Side-chain requirements of a nanobody interface with ribosomal protein eL22

The surface that the nanobody covered on eL22, a protein of the eukaryotic large ribosomal subunit, was assembled from helices, loops and a strand. It set acidic side chains beside an isoleucine and two tyrosines. None of the binders described here was made or assayed, and their structures and binding effects alike are computed predictions.

Target sequence: MSAAAASTPVAASAAAPKVKTVAPKRIGKVQKKKPQRFIVDCSHPVEDAIIKIAELEKFFHDRIKVEGKINNLGRHIAITTDASKVTVTANDIPLSKRYLKYLTNKFLKKSQLRDYLHVVSTSPTTYELRYFKIAADEEADE

Starting nanobody: DVQLVESGGGLVQPGGSLRLSCAASESLSSKDILAWYRQGPGEQRELVAVILSEGLQSYADSVKGRFTISRDNAKNMVYLLMSNLRPEDTAVYYCNRNRSGPWGQGTQVTVSS

In silico complex, binder last:
Amino acid sequence: MSAAAASTPVAASAAAPKVKTVAPKRIGKVQKKKPQRFIVDCSHPVEDAIIKIAELEKFFHDRIKVEGKINNLGRHIAITTDASKVTVTANDIPLSKRYLKYLTNKFLKKSQLRDYLHVVSTSPTTYELRYFKIAADEEADE
Amino acid sequence: DVQLVESGGGLVQPGGSLRLSCAASESLSSKDILAWYRQGPGEQRELVAVILSEGLQSYADSVKGRFTISRDNAKNMVYLLMSNLRPEDTAVYYCNRNRSGPWGQGTQVTVSS
Repeated sequence: MSAAAASTPVAASAAAPKVKTVAPKRIGKVQKKKPQRFIVDCSHPVEDAIIKIAELEKFFHDRIKVEGKINNLGRHIAITTDASKVTVTANDIPLSKRYLKYLTNKFLKKSQLRDYLHVVSTSPTTYELRYFKIAADEEADE
Repeated sequence: DVQLVESGGGLVQPGGSLRLSCAASESLSSKDILAWYRQGPGEQRELVAVILSEGLQSYADSVKGRFTISRDNAKNMVYLLMSNLRPEDTAVYYCNRNRSGPWGQGTQVTVSS
């Protein structure tokens, strides 16, 4: 009889219950969001004149949705341009970097440039349009 | 390692026309990015025109409406038809593939009365 008492190991203790309370309960207080600023760098295709920076700016202006609606930028979204870059600044609303990649790819498709250019993340706030490596070049080089 | 050889330059009067040719030493891929650049006296090389496909071309603002880029993949040729030439179009013109070297010798275009 004594042997049975010793054989109740902690059952895998692996049944760890819900380990953490969920996210902080502190909430209810909304912090004022700092402006988010994202850049789409088009230096190469602008140098080649296959993209006009003003056309990308207009595309973002026309297509960025605020509260599910296009043409609703107001003071929430500011779109500015440089010679070869478009900067999108979001004030007081969330804007994801991935959403800008999605829209940039839509622009490339509309412009028939998807076969030539792809959108590359070069920093947490910046995308760059880069030409694809051409398969013939890869085979010739390597 | 495609070699590109430019030709067709010359002396022309303002308002005249020229057709530049660029011969590639190897087959041009349908995905090649083909372009003409030019470099005037004391200036940096600048883009003139680019062609991605027969239906997809782009031009520098200074030549838009006057120049036409085209490609003939069967002949491995790139062309630049220049119309209504102006003295400021005077430059050495270069053909380029995929924004990379090697650059050819170029062909001189001189627009002068």

Residues are numbered sequentially along each chain, without an antibody numbering scheme. Initially, the binder's CDR2 laid V50 against target D48 and I50, and L52 against target I50 and Y116, while its S58 hydrogen-bonded to the backbone of target A49. In CDR1, I33 met target Y131, and in CDR3, R99 formed salt bridges with target E47 and D48. A script chose the substitutions, and each design was built on and compared with the best so far, called the incumbent.

The substitution N98->I, in CDR3, gave a large predicted gain and was carried forward. Asparagine had only grazed target I134, whereas isoleucine rested against target D48 and Y131. Binder I33 also reached target I50, although binder R99 lost its packing against D48. Covering the tyrosine ring with a branched hydrocarbon probably accounted for the benefit.

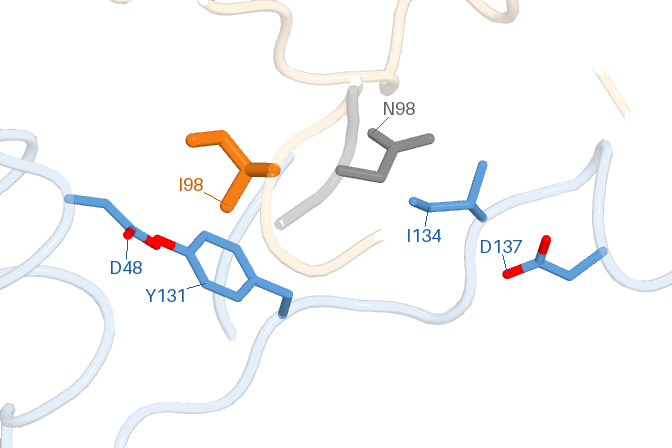
N98->I, with the old side chain in gray, the new one in orange, and target D48, Y131, I134 and D137 in blue. Throughout, dashed lines are the polar contacts of just the one model drawn; the discussion ignores those that don't recur across predictions.

With S29->F, in CDR1, the design ranked about the same, and the incumbent stood. Serine had brushed target A135, and phenylalanine found no lasting partner, though binder K31 came against target D115. The ring apparently had no surface to bury at this edge of the site.

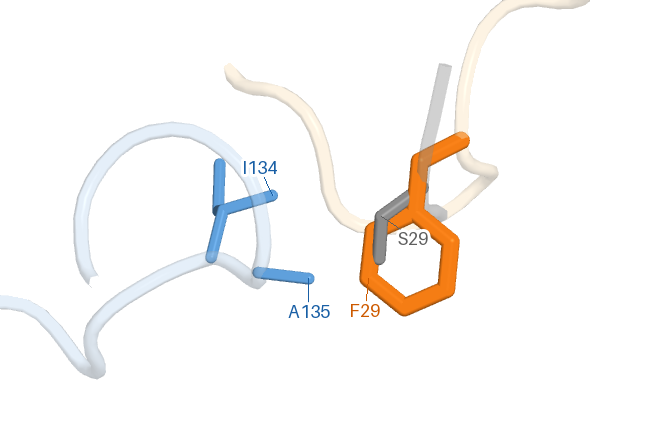
S29->F, shown with target I134 and A135.

L52->K, in CDR2, made a far poorer predicted binder. Leucine had contacted target I50 and Y116, with a backbone hydrogen bond to the latter, and the lysine variant could not be placed reliably on the target. A charge was probably too costly to accommodate between these largely nonpolar side chains.

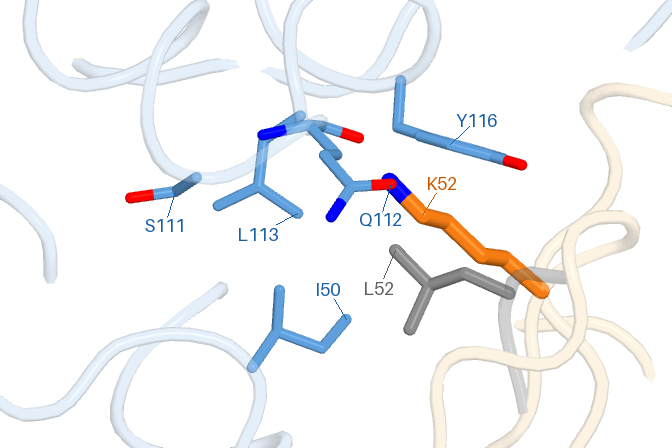
L52->K laid onto the earlier design's pose, with target I50, S111, Q112, L113 and Y116.

The CDR1 substitution K31->L left the ranking essentially unchanged and was not kept. Lysine and leucine both merely skimmed target D115 and Y116, so there seemed to be little interaction to lose or gain.

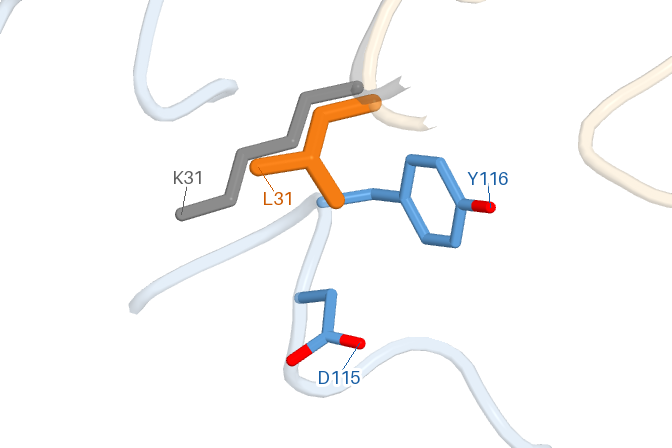
K31->L, shown with target D115 and Y116.

V50->L, in CDR2, ranked worse. Either side chain touched target I50, but with leucine present, binder L52 lost its own contact with I50, and binder R99 lost a hydrogen bond to the backbone of target H44. The extra carbon may have crowded an already well-filled space.

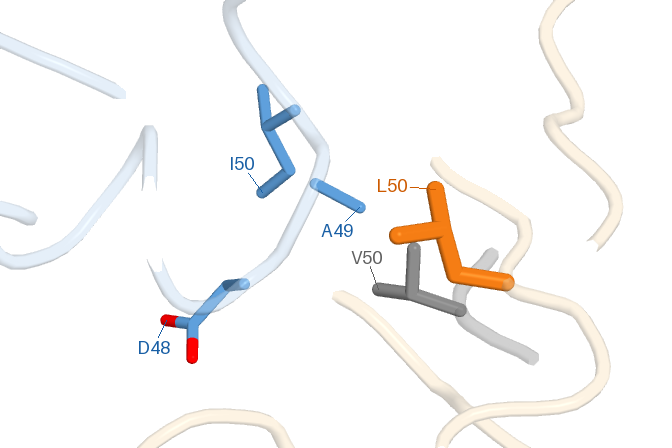
V50->L, shown with target D48, A49 and I50.

Spanning all three CDRs, K31->F/S58->G/R99->Q was predicted to bind much more weakly. Phenylalanine settled against target D115, but glycine gave up the hydrogen bond to target A49. Glutamine retained contact with target Y131 while losing arginine's hold on H44 and its salt bridges with E47 and D48. These polar losses were a plausible cause, although no single substitution could be blamed.

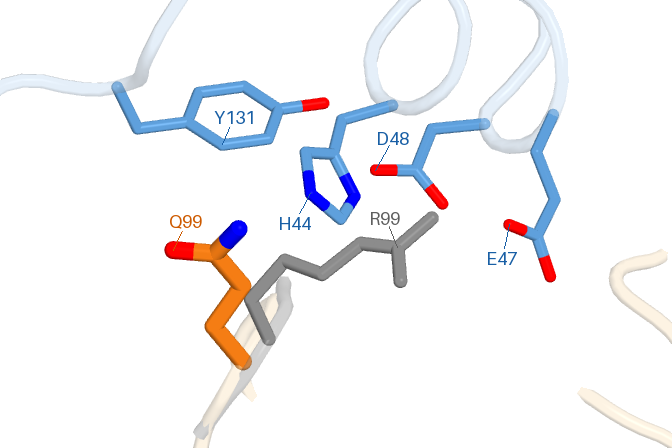
R99->Q, shown with target H44, E47, D48 and Y131.

E26->K/V50->F/R99->H, again with a substitution in each CDR, brought a large predicted loss. Binder position 26 had no persistent contact before or after. Histidine stayed against target H44 and Y131 but, being shorter than arginine and mostly neutral, formed neither salt bridge. Phenylalanine still met target I50, while binder L52 lost that residue and its hydrogen bond to target Y116, which bonded to binder S53 instead. Lost charge pairing, crowding or both could have been responsible.

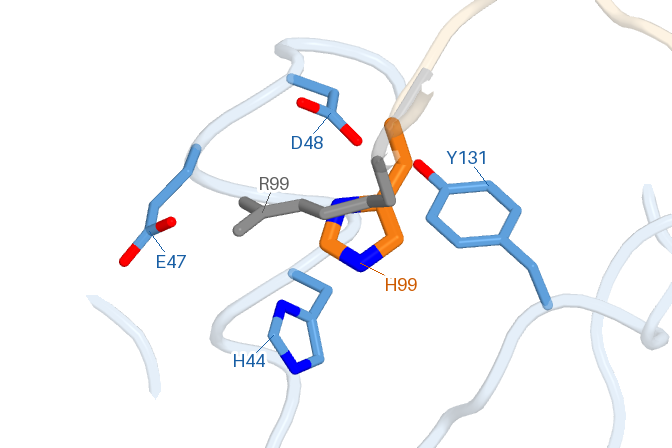
R99->H, shown with target H44, E47, D48 and Y131.

The design carrying I98->F in CDR3 ranked far worse. Where isoleucine had fitted against target D48 and Y131, phenylalanine yielded no dependable model of the complex. Hydrophobicity alone therefore seemed insufficient, and the rigid ring was probably too large or poorly shaped for the space.

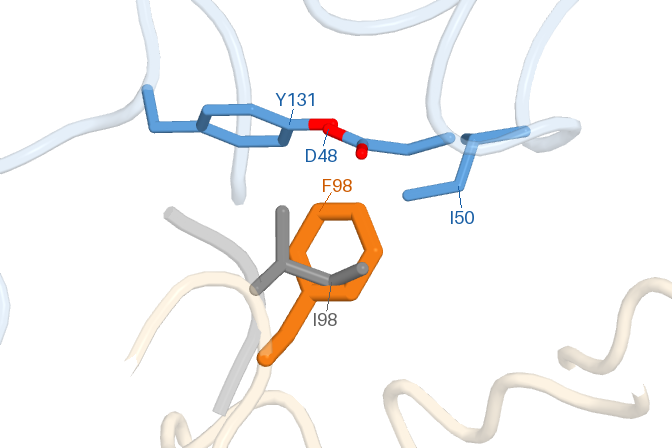
I98->F, shown with target D48, I50 and Y131.

For V50->R, in CDR2, much weaker binding was predicted. Arginine still touched target I50, but the nanobody shifted, binder L52 parted from I50, and binder S58 lost its hydrogen bond to target A49. Every larger residue tried at binder position 50 had thus coincided with the loss of the same L52 contact, suggesting a size limit that charge may have aggravated.

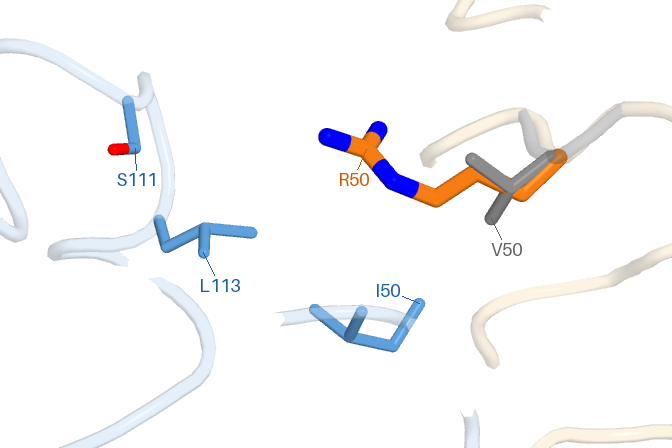
V50->R, with the old binder laid onto the new pose beside target I50, S111 and L113.

L52->F, in the same loop, gave a far poorer predicted binder. Phenylalanine preserved the contacts with target I50 and Y116, including the backbone hydrogen bond, and added one with target L113. The contacts did not explain the loss.

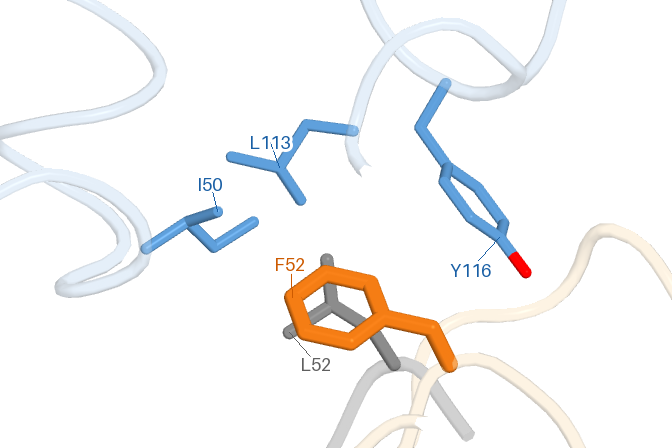
L52->F, shown with target I50, L113 and Y116.

At the next CDR2 position, S53->K ranked better and became the incumbent. Serine had scarcely reached target Y116, whereas lysine lay along target Q112 and hydrogen-bonded to it. Binder V50 also gained contact with target A49. The longer, flexible side chain probably helped by bringing a donor to a polar partner beyond serine's reach.

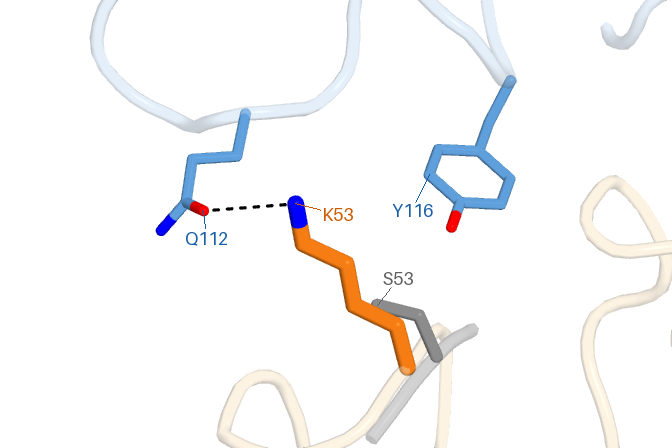
S53->K, shown with target Q112 and Y116.

D32->A/E54->K/G101->S, spread over the three CDRs, was predicted to bind more tightly, and all three substitutions were carried forward. Alanine only grazed target I134 and A135, and the other two positions had no regular partner. Binder K31, however, now formed a salt bridge with target D115 and lay against D115 and I134, while binder K53 lost its packing against Q112 but kept the hydrogen bond. Removing two carboxylates and adding a lysine may have suited this acidic surface, although the individual contributions were not separated.

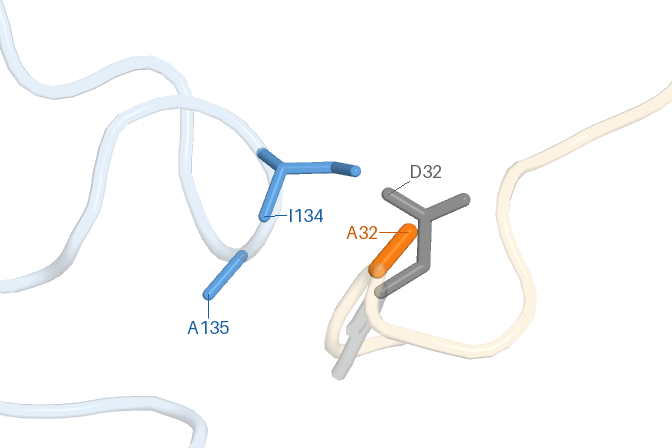
D32->A, shown with target I134 and A135.

K31->Y, in CDR1, produced a large predicted loss. Tyrosine kept none of lysine's contacts with target D115 and I134. CDR2 also rearranged its interactions: K54 paired with target D115, and K53 and K54 made backbone hydrogen bonds to target Y116, but L52 lost its bond to Y116 and K53 its bond to target Q112. The ring may have fitted poorly where lysine had lain.

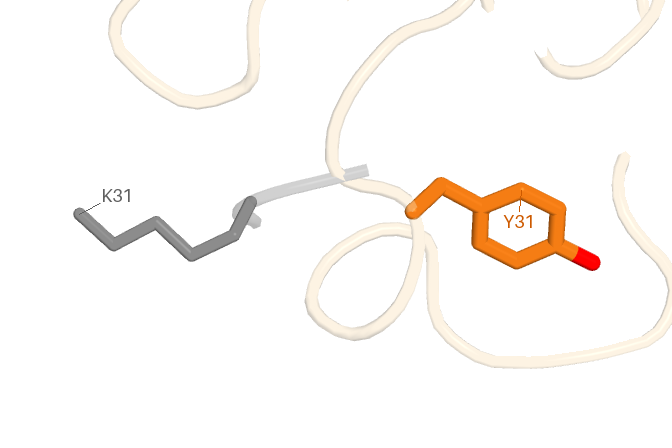
K31->Y, with the old binder laid onto the new pose and no target residue near enough to be drawn.

With S29->I/A32->L/R97->W, in CDR1 and CDR3, the design ranked far worse. Arginine had hydrogen-bonded to the backbone of target K133 and I134, whereas tryptophan only brushed A135. Neither new CDR1 side chain found a steady partner, although serine had rested on target I134. The nanobody moved, and binder K31 lost its hold on target D115 and I134. Added bulk or the missing hydrogen bonds may have released this end of the site, but the substitutions were not examined singly.

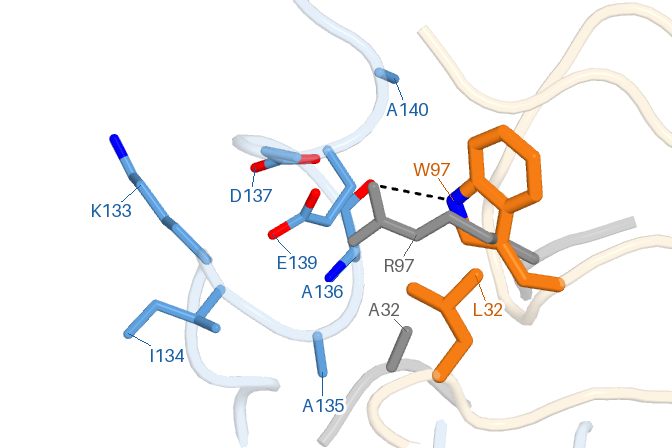
R97->W and A32->L, shown with target K133, I134, A135, A136, D137, E139 and A140.

I33->T, in CDR1, was a far poorer predicted binder. Isoleucine had touched target I50, Y116, Y131 and A135, and its backbone had hydrogen-bonded to that of A135. With threonine, the binding mode became uncertain. Threonine shares isoleucine's branching but is smaller and polar, so it probably failed to fill this hydrophobic junction.

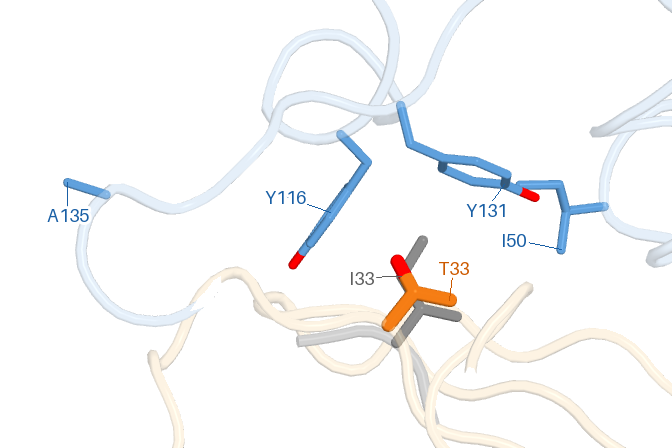
I33->T, shown with target I50, Y116, Y131 and A135.

When K31->L was repeated on this incumbent, the design again ranked about the same and was set aside. Leucine lost the salt bridge but lay against target D115, Y116 and I134, and binder L52 lost its backbone hydrogen bond to Y116. Nonpolar contact could apparently stand in for the ion pair, so the missing charge alone was unlikely to explain the tyrosine result.

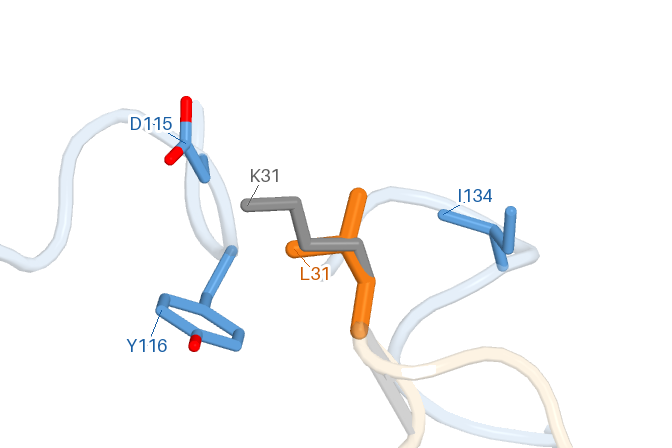
K31->L, shown with target D115, Y116 and I134.

A32->S, in CDR1, brought no appreciable predicted change and was not retained. Both small side chains only skimmed target I134 and A135, and the added hydroxyl gained no partner on the target.

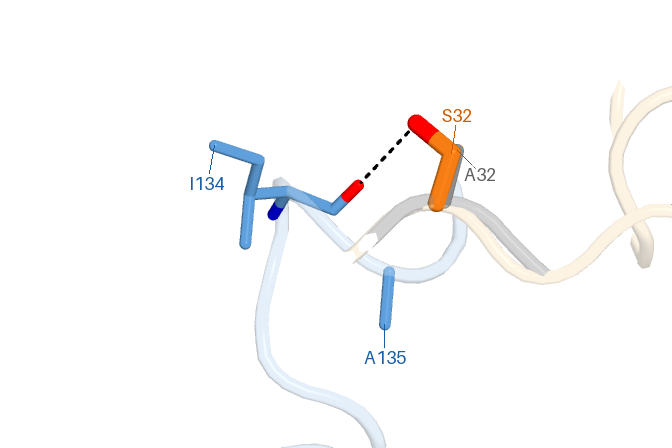
A32->S, shown with target I134 and A135.

In the same loop, S29->N ranked about level with the incumbent, which stayed in place. Asparagine rested on target I134 as serine had, and binder R99 gained a contact with target E138 without evident benefit.

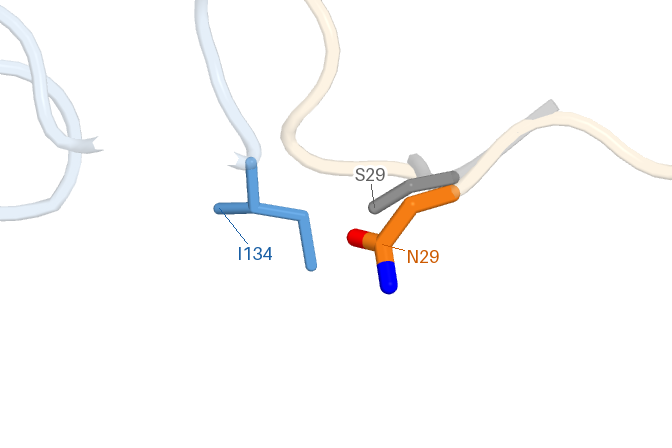
S29->N, shown with target I134.

The best design overall carried D32->A/S53->K/E54->K/N98->I/G101->S. It ranked far better than the starting nanobody, and its interface was modelled with confidence.

Final nanobody: DVQLVESGGGLVQPGGSLRLSCAASESLSSKAILAWYRQGPGEQRELVAVILKKGLQSYADSVKGRFTISRDNAKNMVYLLMSNLRPEDTAVYYCNRIRSSPWGQGTQVTVSS

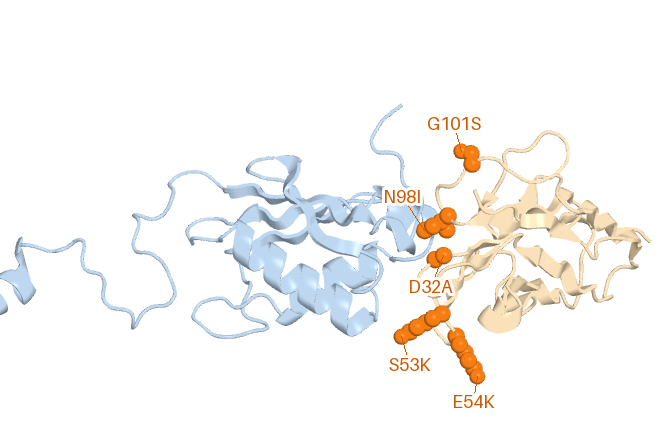
The final complex, with the target in pale blue, the binder in pale orange and the side chains that differ from the start as orange spheres.

The predictions favored a closely fitted aliphatic core, with binder I33, V50, L52 and I98 covering target I50, Y116 and Y131. Around it they favored long, basic side chains: R99 paired with target E47 and D48, R97 bonded to the backbone of target K133 and I134, and K53 reached target Q112. Binder S58 added a bond to target A49, though it, R97 and R99 were replaced only in combinations. Position 31 accepted lysine or leucine, position 32 accepted alanine or serine, and fewer acidic binder residues may have helped. The predictions argued against larger side chains at binder positions 50, 52 and 98, charge at 50 or 52, a small polar residue at 33, and tyrosine at 31.